Side-chain substitutions in a minibinder against an HTH marR-type domain-containing protein

The target is an HTH marR-type domain-containing protein.

Target sequence: MPNDMTHIDKIQALTFAIGKKMQTELLEQMQASGLTPPQFYILKILDHYGASRATQLAEKMYVKPSAITVMTDRLIDHGLVERYHDDNDRRVVVIELTKKGKATVEEAMAARNEHIAKYFSHLELQEREDLLRLFEKLETIICGKPEKKEKKEKKEKKEKN

Starting minibinder sequence: SNPFFDYVHKGRIIDILSAHPHLRALGAEARRRAGSMELHDFIKFALKSAERIQKETGDNSPAMEKALAGIRQIYMESAFLSN

Modelled complex:
Amino acid sequence: MPNDMTHIDKIQALTFAIGKKMQTELLEQMQASGLTPPQFYILKILDHYGASRATQLAEKMYVKPSAITVMTDRLIDHGLVERYHDDNDRRVVVIELTKKGKATVEEAMAARNEHIAKYFSHLELQEREDLLRLFEKLETIICGKPEKKEKKEKKEKKEKN
Amino acid sequence: SNPFFDYVHKGRIIDILSAHPHLRALGAEARRRAGSMELHDFIKFALKSAERIQKETGDNSPAMEKALAGIRQIYMESAFLSN
Repeated sequence: MPNDMTHIDKIQALTFAIGKKMQTELLEQMQASGLTPPQFYILKILDHYGASRATQLAEKMYVKPSAITVMTDRLIDHGLVERYHDDNDRRVVVIELTKKGKATVEEAMAARNEHIAKYFSHLELQEREDLLRLFEKLETIICGKPEKKEKKEKKEKKEKN
Repeated sequence: SNPFFDYVHKGRIIDILSAHPHLRALGAEARRRAGSMELHDFIKFALKSAERIQKETGDNSPAMEKALAGIRQIYMESAFLSN
């Protein structure tokens, strides 16, 4: 039977289908480059915050500290991180990116960003701007941003790249 | 952030919660909050609440552990998929 599916129902279905397809492809790309999601996340945290205590990593990743030891063993074996005791408290284990580890996470993020850009490259510039504007409008409605550049601000900045 | 990935991540977490008898009420609450919470706050809420329920019910079944592990896996995946 024909279905009078509303625009809202179709938008919901397409959003989920597009998101799932993109998620699947990006995760496959990450695995093909030799990183699992936990491994990437450890590297990303270390890249952003610098050398970190194993307990801090465990807290950010919502795992037990003993799991950090297991997850980092593989990263150490591949030369991506180092693990050592803190100089001021030997009970504290610190984990830090190596130079190779920093390059690895930066390359993974760059490849992800390039892959994402390819999805949207099939849209014209105006279409990408419209999509961005609509998503920002929805975000404001749902999340209530206090200062709005969308409120006819002349200094609205285009963060195109 | 990528709203497509955030939507998928939240939906997957809600599905995990809704499938487990002890977590089903939390799944309904998570669905109500999904639109008003940033992804990382949503995941923290879901995981901490599920762990609290696990302790309160004493449910250490494989199904409960799989649910918690599934939410953690989604969180770690989100780190790659979200900028």

All structures and effects on binding described here are computational predictions, and none comes from a laboratory measurement.

1. L81W, in helix 4 of the binder, is predicted to diminish binding. The leucine rests against target Q23, L26 and L27, whereas the tryptophan variant cannot be placed reliably. The indole may be too bulky for this largely aliphatic patch.

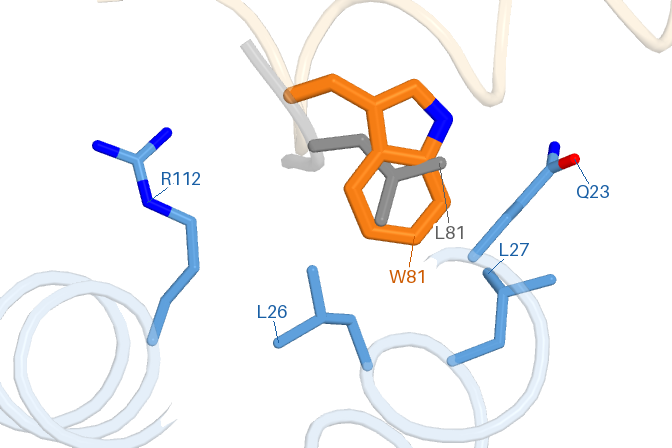
L81W beside target Q23, L26, L27 and R112, with the old side chain in gray, the new one in orange and target residues in blue. Only one of the repeated predictions is pictured each time, with dashes for its possible hydrogen bonds; the text counts only contacts that most of the models share.

2. E77W, a turn earlier in helix 4, underperforms severely in silico. The glutamate hydrogen-bonds to target Q23 and lies against L27 and P37. No dependable binding geometry emerges with tryptophan, so crowding and loss of the polar contact are only possible explanations.

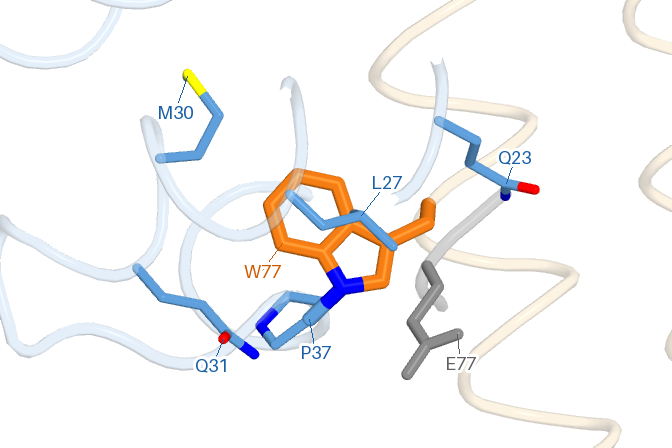
E77W with target Q23, L27, M30, Q31 and P37.

3. M76Y, also in helix 4, is predicted to boost binding greatly, and the variant becomes the parent sequence. Tyrosine keeps the methionine's contacts with target P37, P38 and M61, reaches Y41 and hydrogen-bonds to the M61 backbone. A broad ring bearing a hydrogen-bond donor appears to suit this proline-lined site. Other contacts also shift, with binder R72 and Q73 now meeting target Y62 and P37, respectively, and binder Y75 leaving target M61.

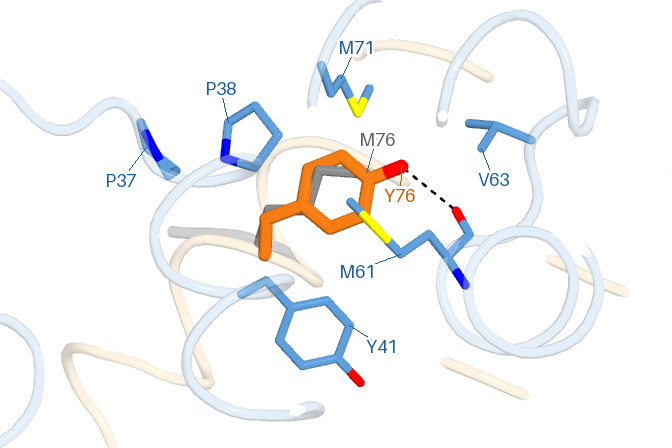
M76Y among target P37, P38, Y41 and M61.

4. R12L, in helix 1, leaves predicted binding essentially unchanged and is not kept. Arginine only grazes target Q23, and leucine is similarly marginal beside K20 and Q23. Binder H9 loses its hydrogen bond to target Q23 at no evident cost.

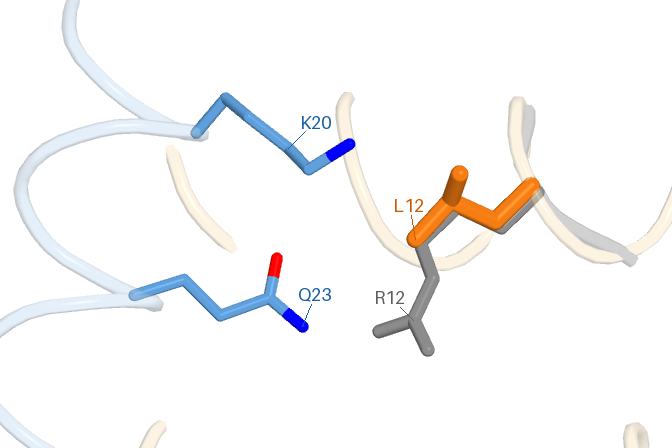
R12L near target K20 and Q23.

5. H9S, in the same helix, is predicted to stabilize the complex and joins the parent sequence. Both histidine and serine hydrogen-bond to target Q23, so the contacts do not explain the gain, although the smaller residue may make that bond more easily. Elsewhere, the backbone of binder A79 loses its hydrogen bond to target K44.

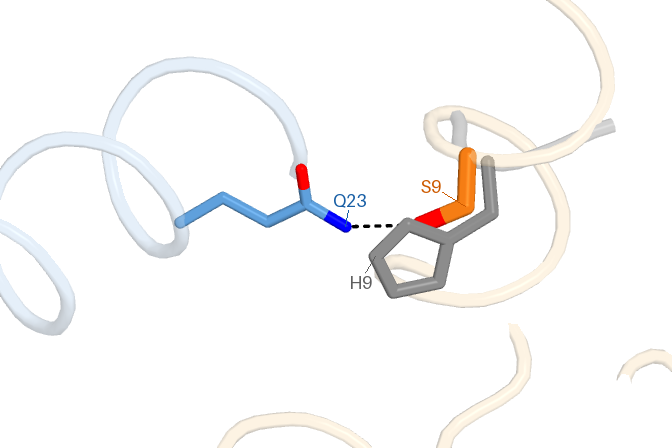
H9S beside target Q23.

6. N83A, at the binder's C-terminus, is neutral in silico, and the parent sequence stands. Asparagine brushes target K44 and M109, while alanine settles against M109. A small nonpolar contact from a terminal loop probably contributes little.

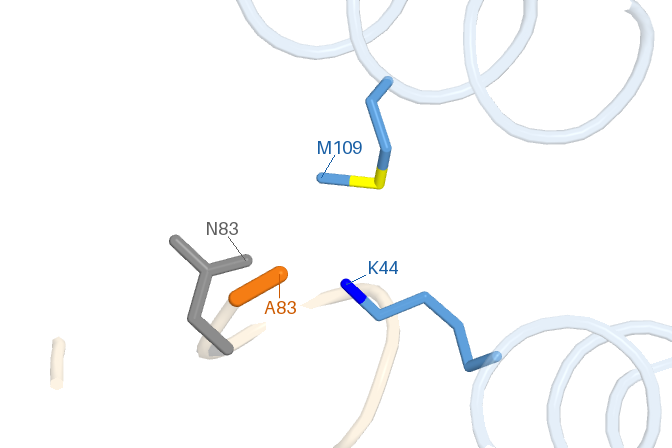
N83A with target K44 and M109.

7. F80V, in helix 4, is predicted to destabilize the complex. Phenylalanine sits among target L26, M30, F40, A108, M109 and R112. Valine retains M30, F40 and the backbone hydrogen bond to R112, and picks up L27 and P37, but no longer reaches L26, A108 or M109. It probably underfills this hydrophobic pocket, and new hydrogen bonds from the binder's backbone to target K44 do not compensate.

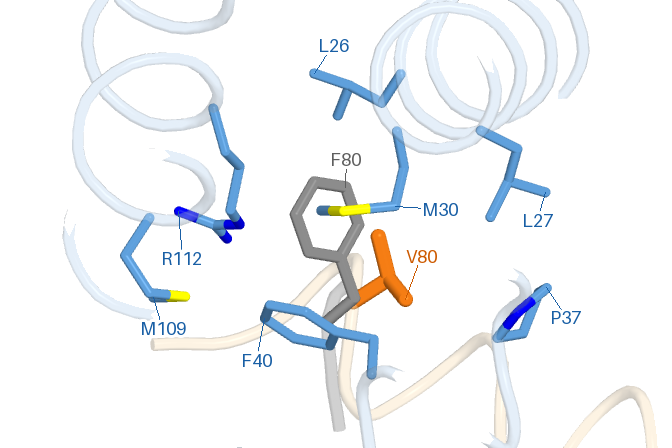
F80V among target L26, L27, M30, P37, F40, M109 and R112.

8. With Y76A, the binder underperforms the parent sequence by a wide margin in silico. Alanine still touches target P37 and P38 but gives up Y41, M61 and the hydrogen bond to the M61 backbone. A methyl group seems far too small to span the site.

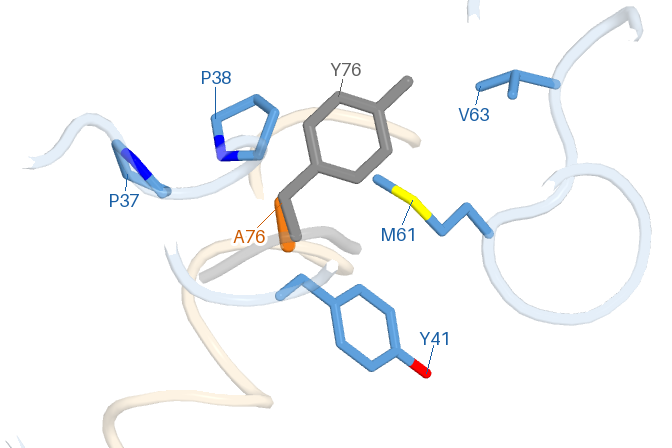
Y76A with target P37, P38, Y41 and M61.

9. R12K makes no appreciable difference to predicted binding and is set aside. In the model of the current parent sequence, the arginine hydrogen-bonds to target Q23, and lysine does the same. Since leucine is also tolerated, this helix 1 position appears not to depend on charge.

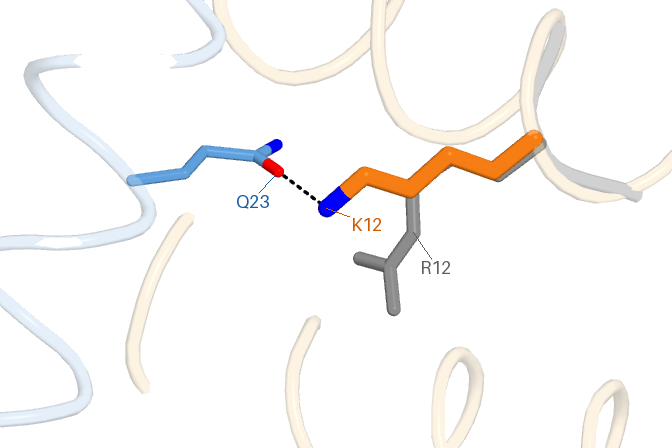
R12K beside target Q23.

10. L47Y, in helix 3, outperforms the parent sequence in silico and is carried forward. Either side chain leans on target Y62, and binder R72 loses a hydrogen bond to that residue's backbone. With no new partner to account for the improvement, one possibility is that an aromatic ring meets the target's tyrosine more broadly than leucine does.

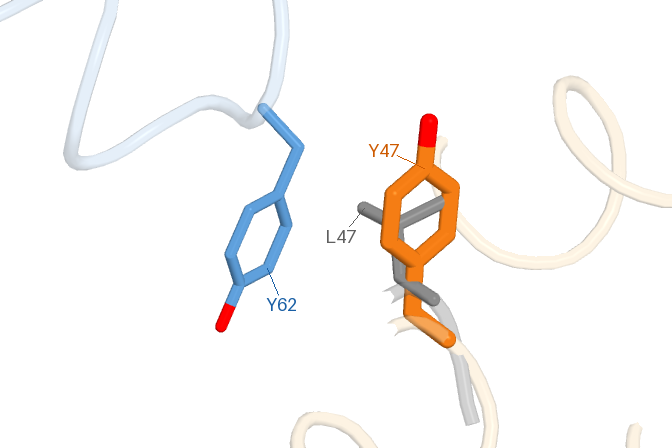
L47Y next to target Y62.

11. F80Y neither stabilizes nor destabilizes the modelled complex appreciably, so phenylalanine stays. Tyrosine preserves the contacts with target L26, M30, F40, A108 and R112 and adds a hydrogen bond to Q29. The ring probably supplies most of the benefit, with the new bond perhaps only repaying the cost of removing the hydroxyl from water.

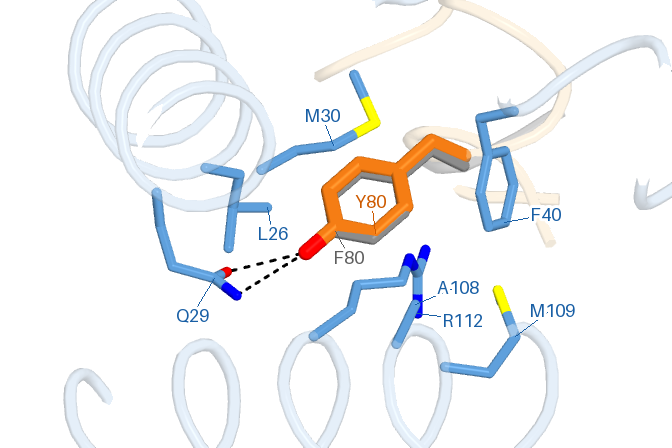
F80Y among target L26, Q29, M30, F40, A108 and R112.

12. Y76W performs on a par with the parent sequence in silico and is not adopted. Tryptophan reproduces the tyrosine's contacts, including the hydrogen bond to the backbone of target M61, and extends to V63 and M71. The site evidently has room for either aromatic donor, but the extra reach brings no clear advantage.

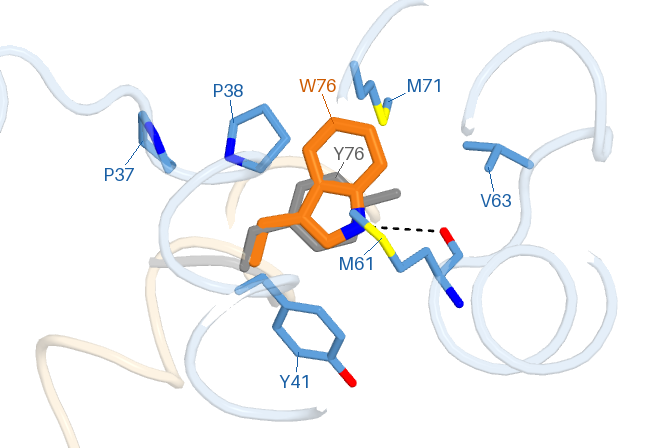
Y76W with target P37, P38, Y41, M61, V63 and M71.

13. Y76Q is predicted to diminish binding sharply. Glutamine remains against target P38, Y41 and M61 but loses P37 and the hydrogen bond to the M61 backbone. Although its amide could donate such a bond, a flexible polar chain appears to be a poor substitute for a rigid aromatic surface.

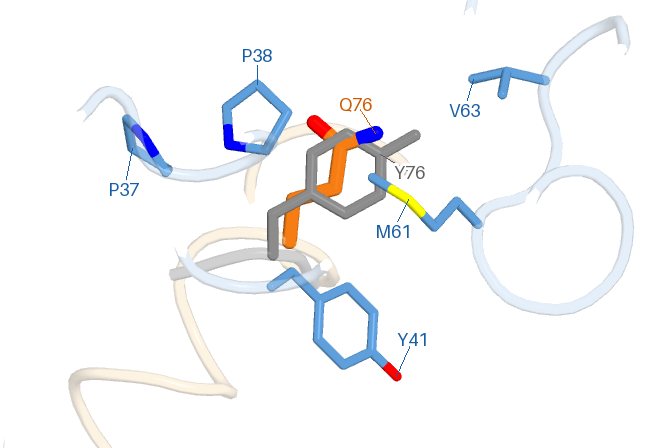
Y76Q beside target P37, P38, Y41 and M61.

14. Y75K, in helix 4, is predicted to boost binding and enters the parent sequence. Like tyrosine, lysine lies along target Y41 and Y62 and hydrogen-bonds to Y41 and the K60 backbone. The unchanged contacts leave the gain unexplained, though a flexible, positively charged chain may interact well with the aromatic rings and the backbone carbonyl.

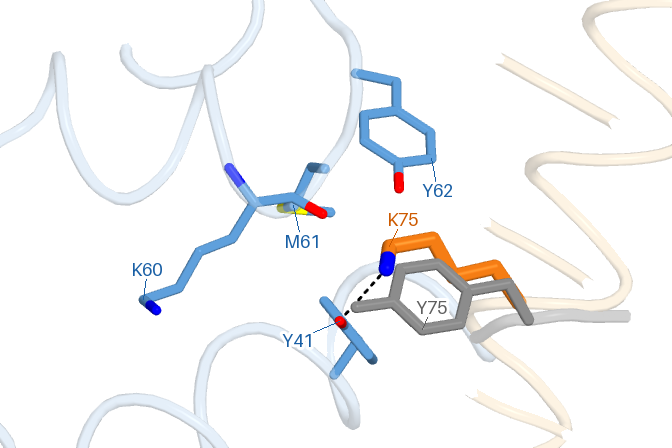
Y75K among target Y41, K60, M61 and Y62.

15. K44F, in the binder's helix 3, has no clear effect on predicted binding and is not retained. Both side chains merely skim target Y62, which suggests that the position is too peripheral for an aromatic ring to help.

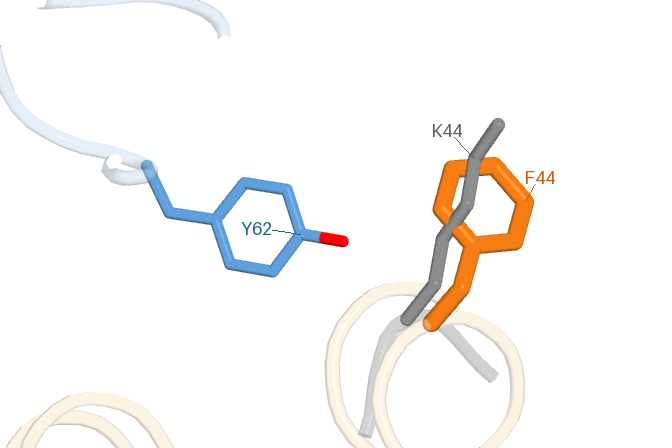
Binder edit K44F near target Y62.

The best design overall carries H9S+L47Y+Y75K+M76Y. It far outperforms the starting sequence in silico, and its interface is predicted with confidence.

Final minibinder sequence: SNPFFDYVSKGRIIDILSAHPHLRALGAEARRRAGSMELHDFIKFAYKSAERIQKETGDNSPAMEKALAGIRQIKYESAFLSN

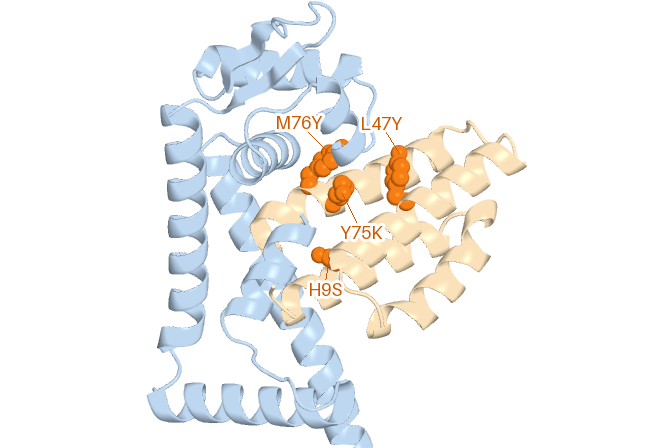
The final complex, with the target in pale blue, the binder in pale orange and side chains that differ from the start as orange spheres.

The predictions favor a binder anchored by aromatic residues at positions 76 and 80 of helix 4. Position 76 does best with tyrosine or tryptophan, which covers target P37, P38, Y41 and M61 and hydrogen-bonds to the M61 backbone. Position 80 suits phenylalanine or tyrosine, in the pocket formed by target L26, M30, F40, A108 and R112.

Around these anchors, the models prefer lysine over tyrosine at binder position 75, beside target Y41 and Y62; tyrosine over leucine at 47, against target Y62; and serine over histidine at 9, facing target Q23. Binder F4, F5, Y7 and V8 provide a further, largely hydrophobic surface against the target between T15 and L26, although no variant tests them.

The predictions argue against methionine, alanine or glutamine at binder position 76, valine at 80, and tryptophan in place of E77 or L81. The substitutions tried at the peripheral positions 12, 44 and 83 make little difference to computed binding.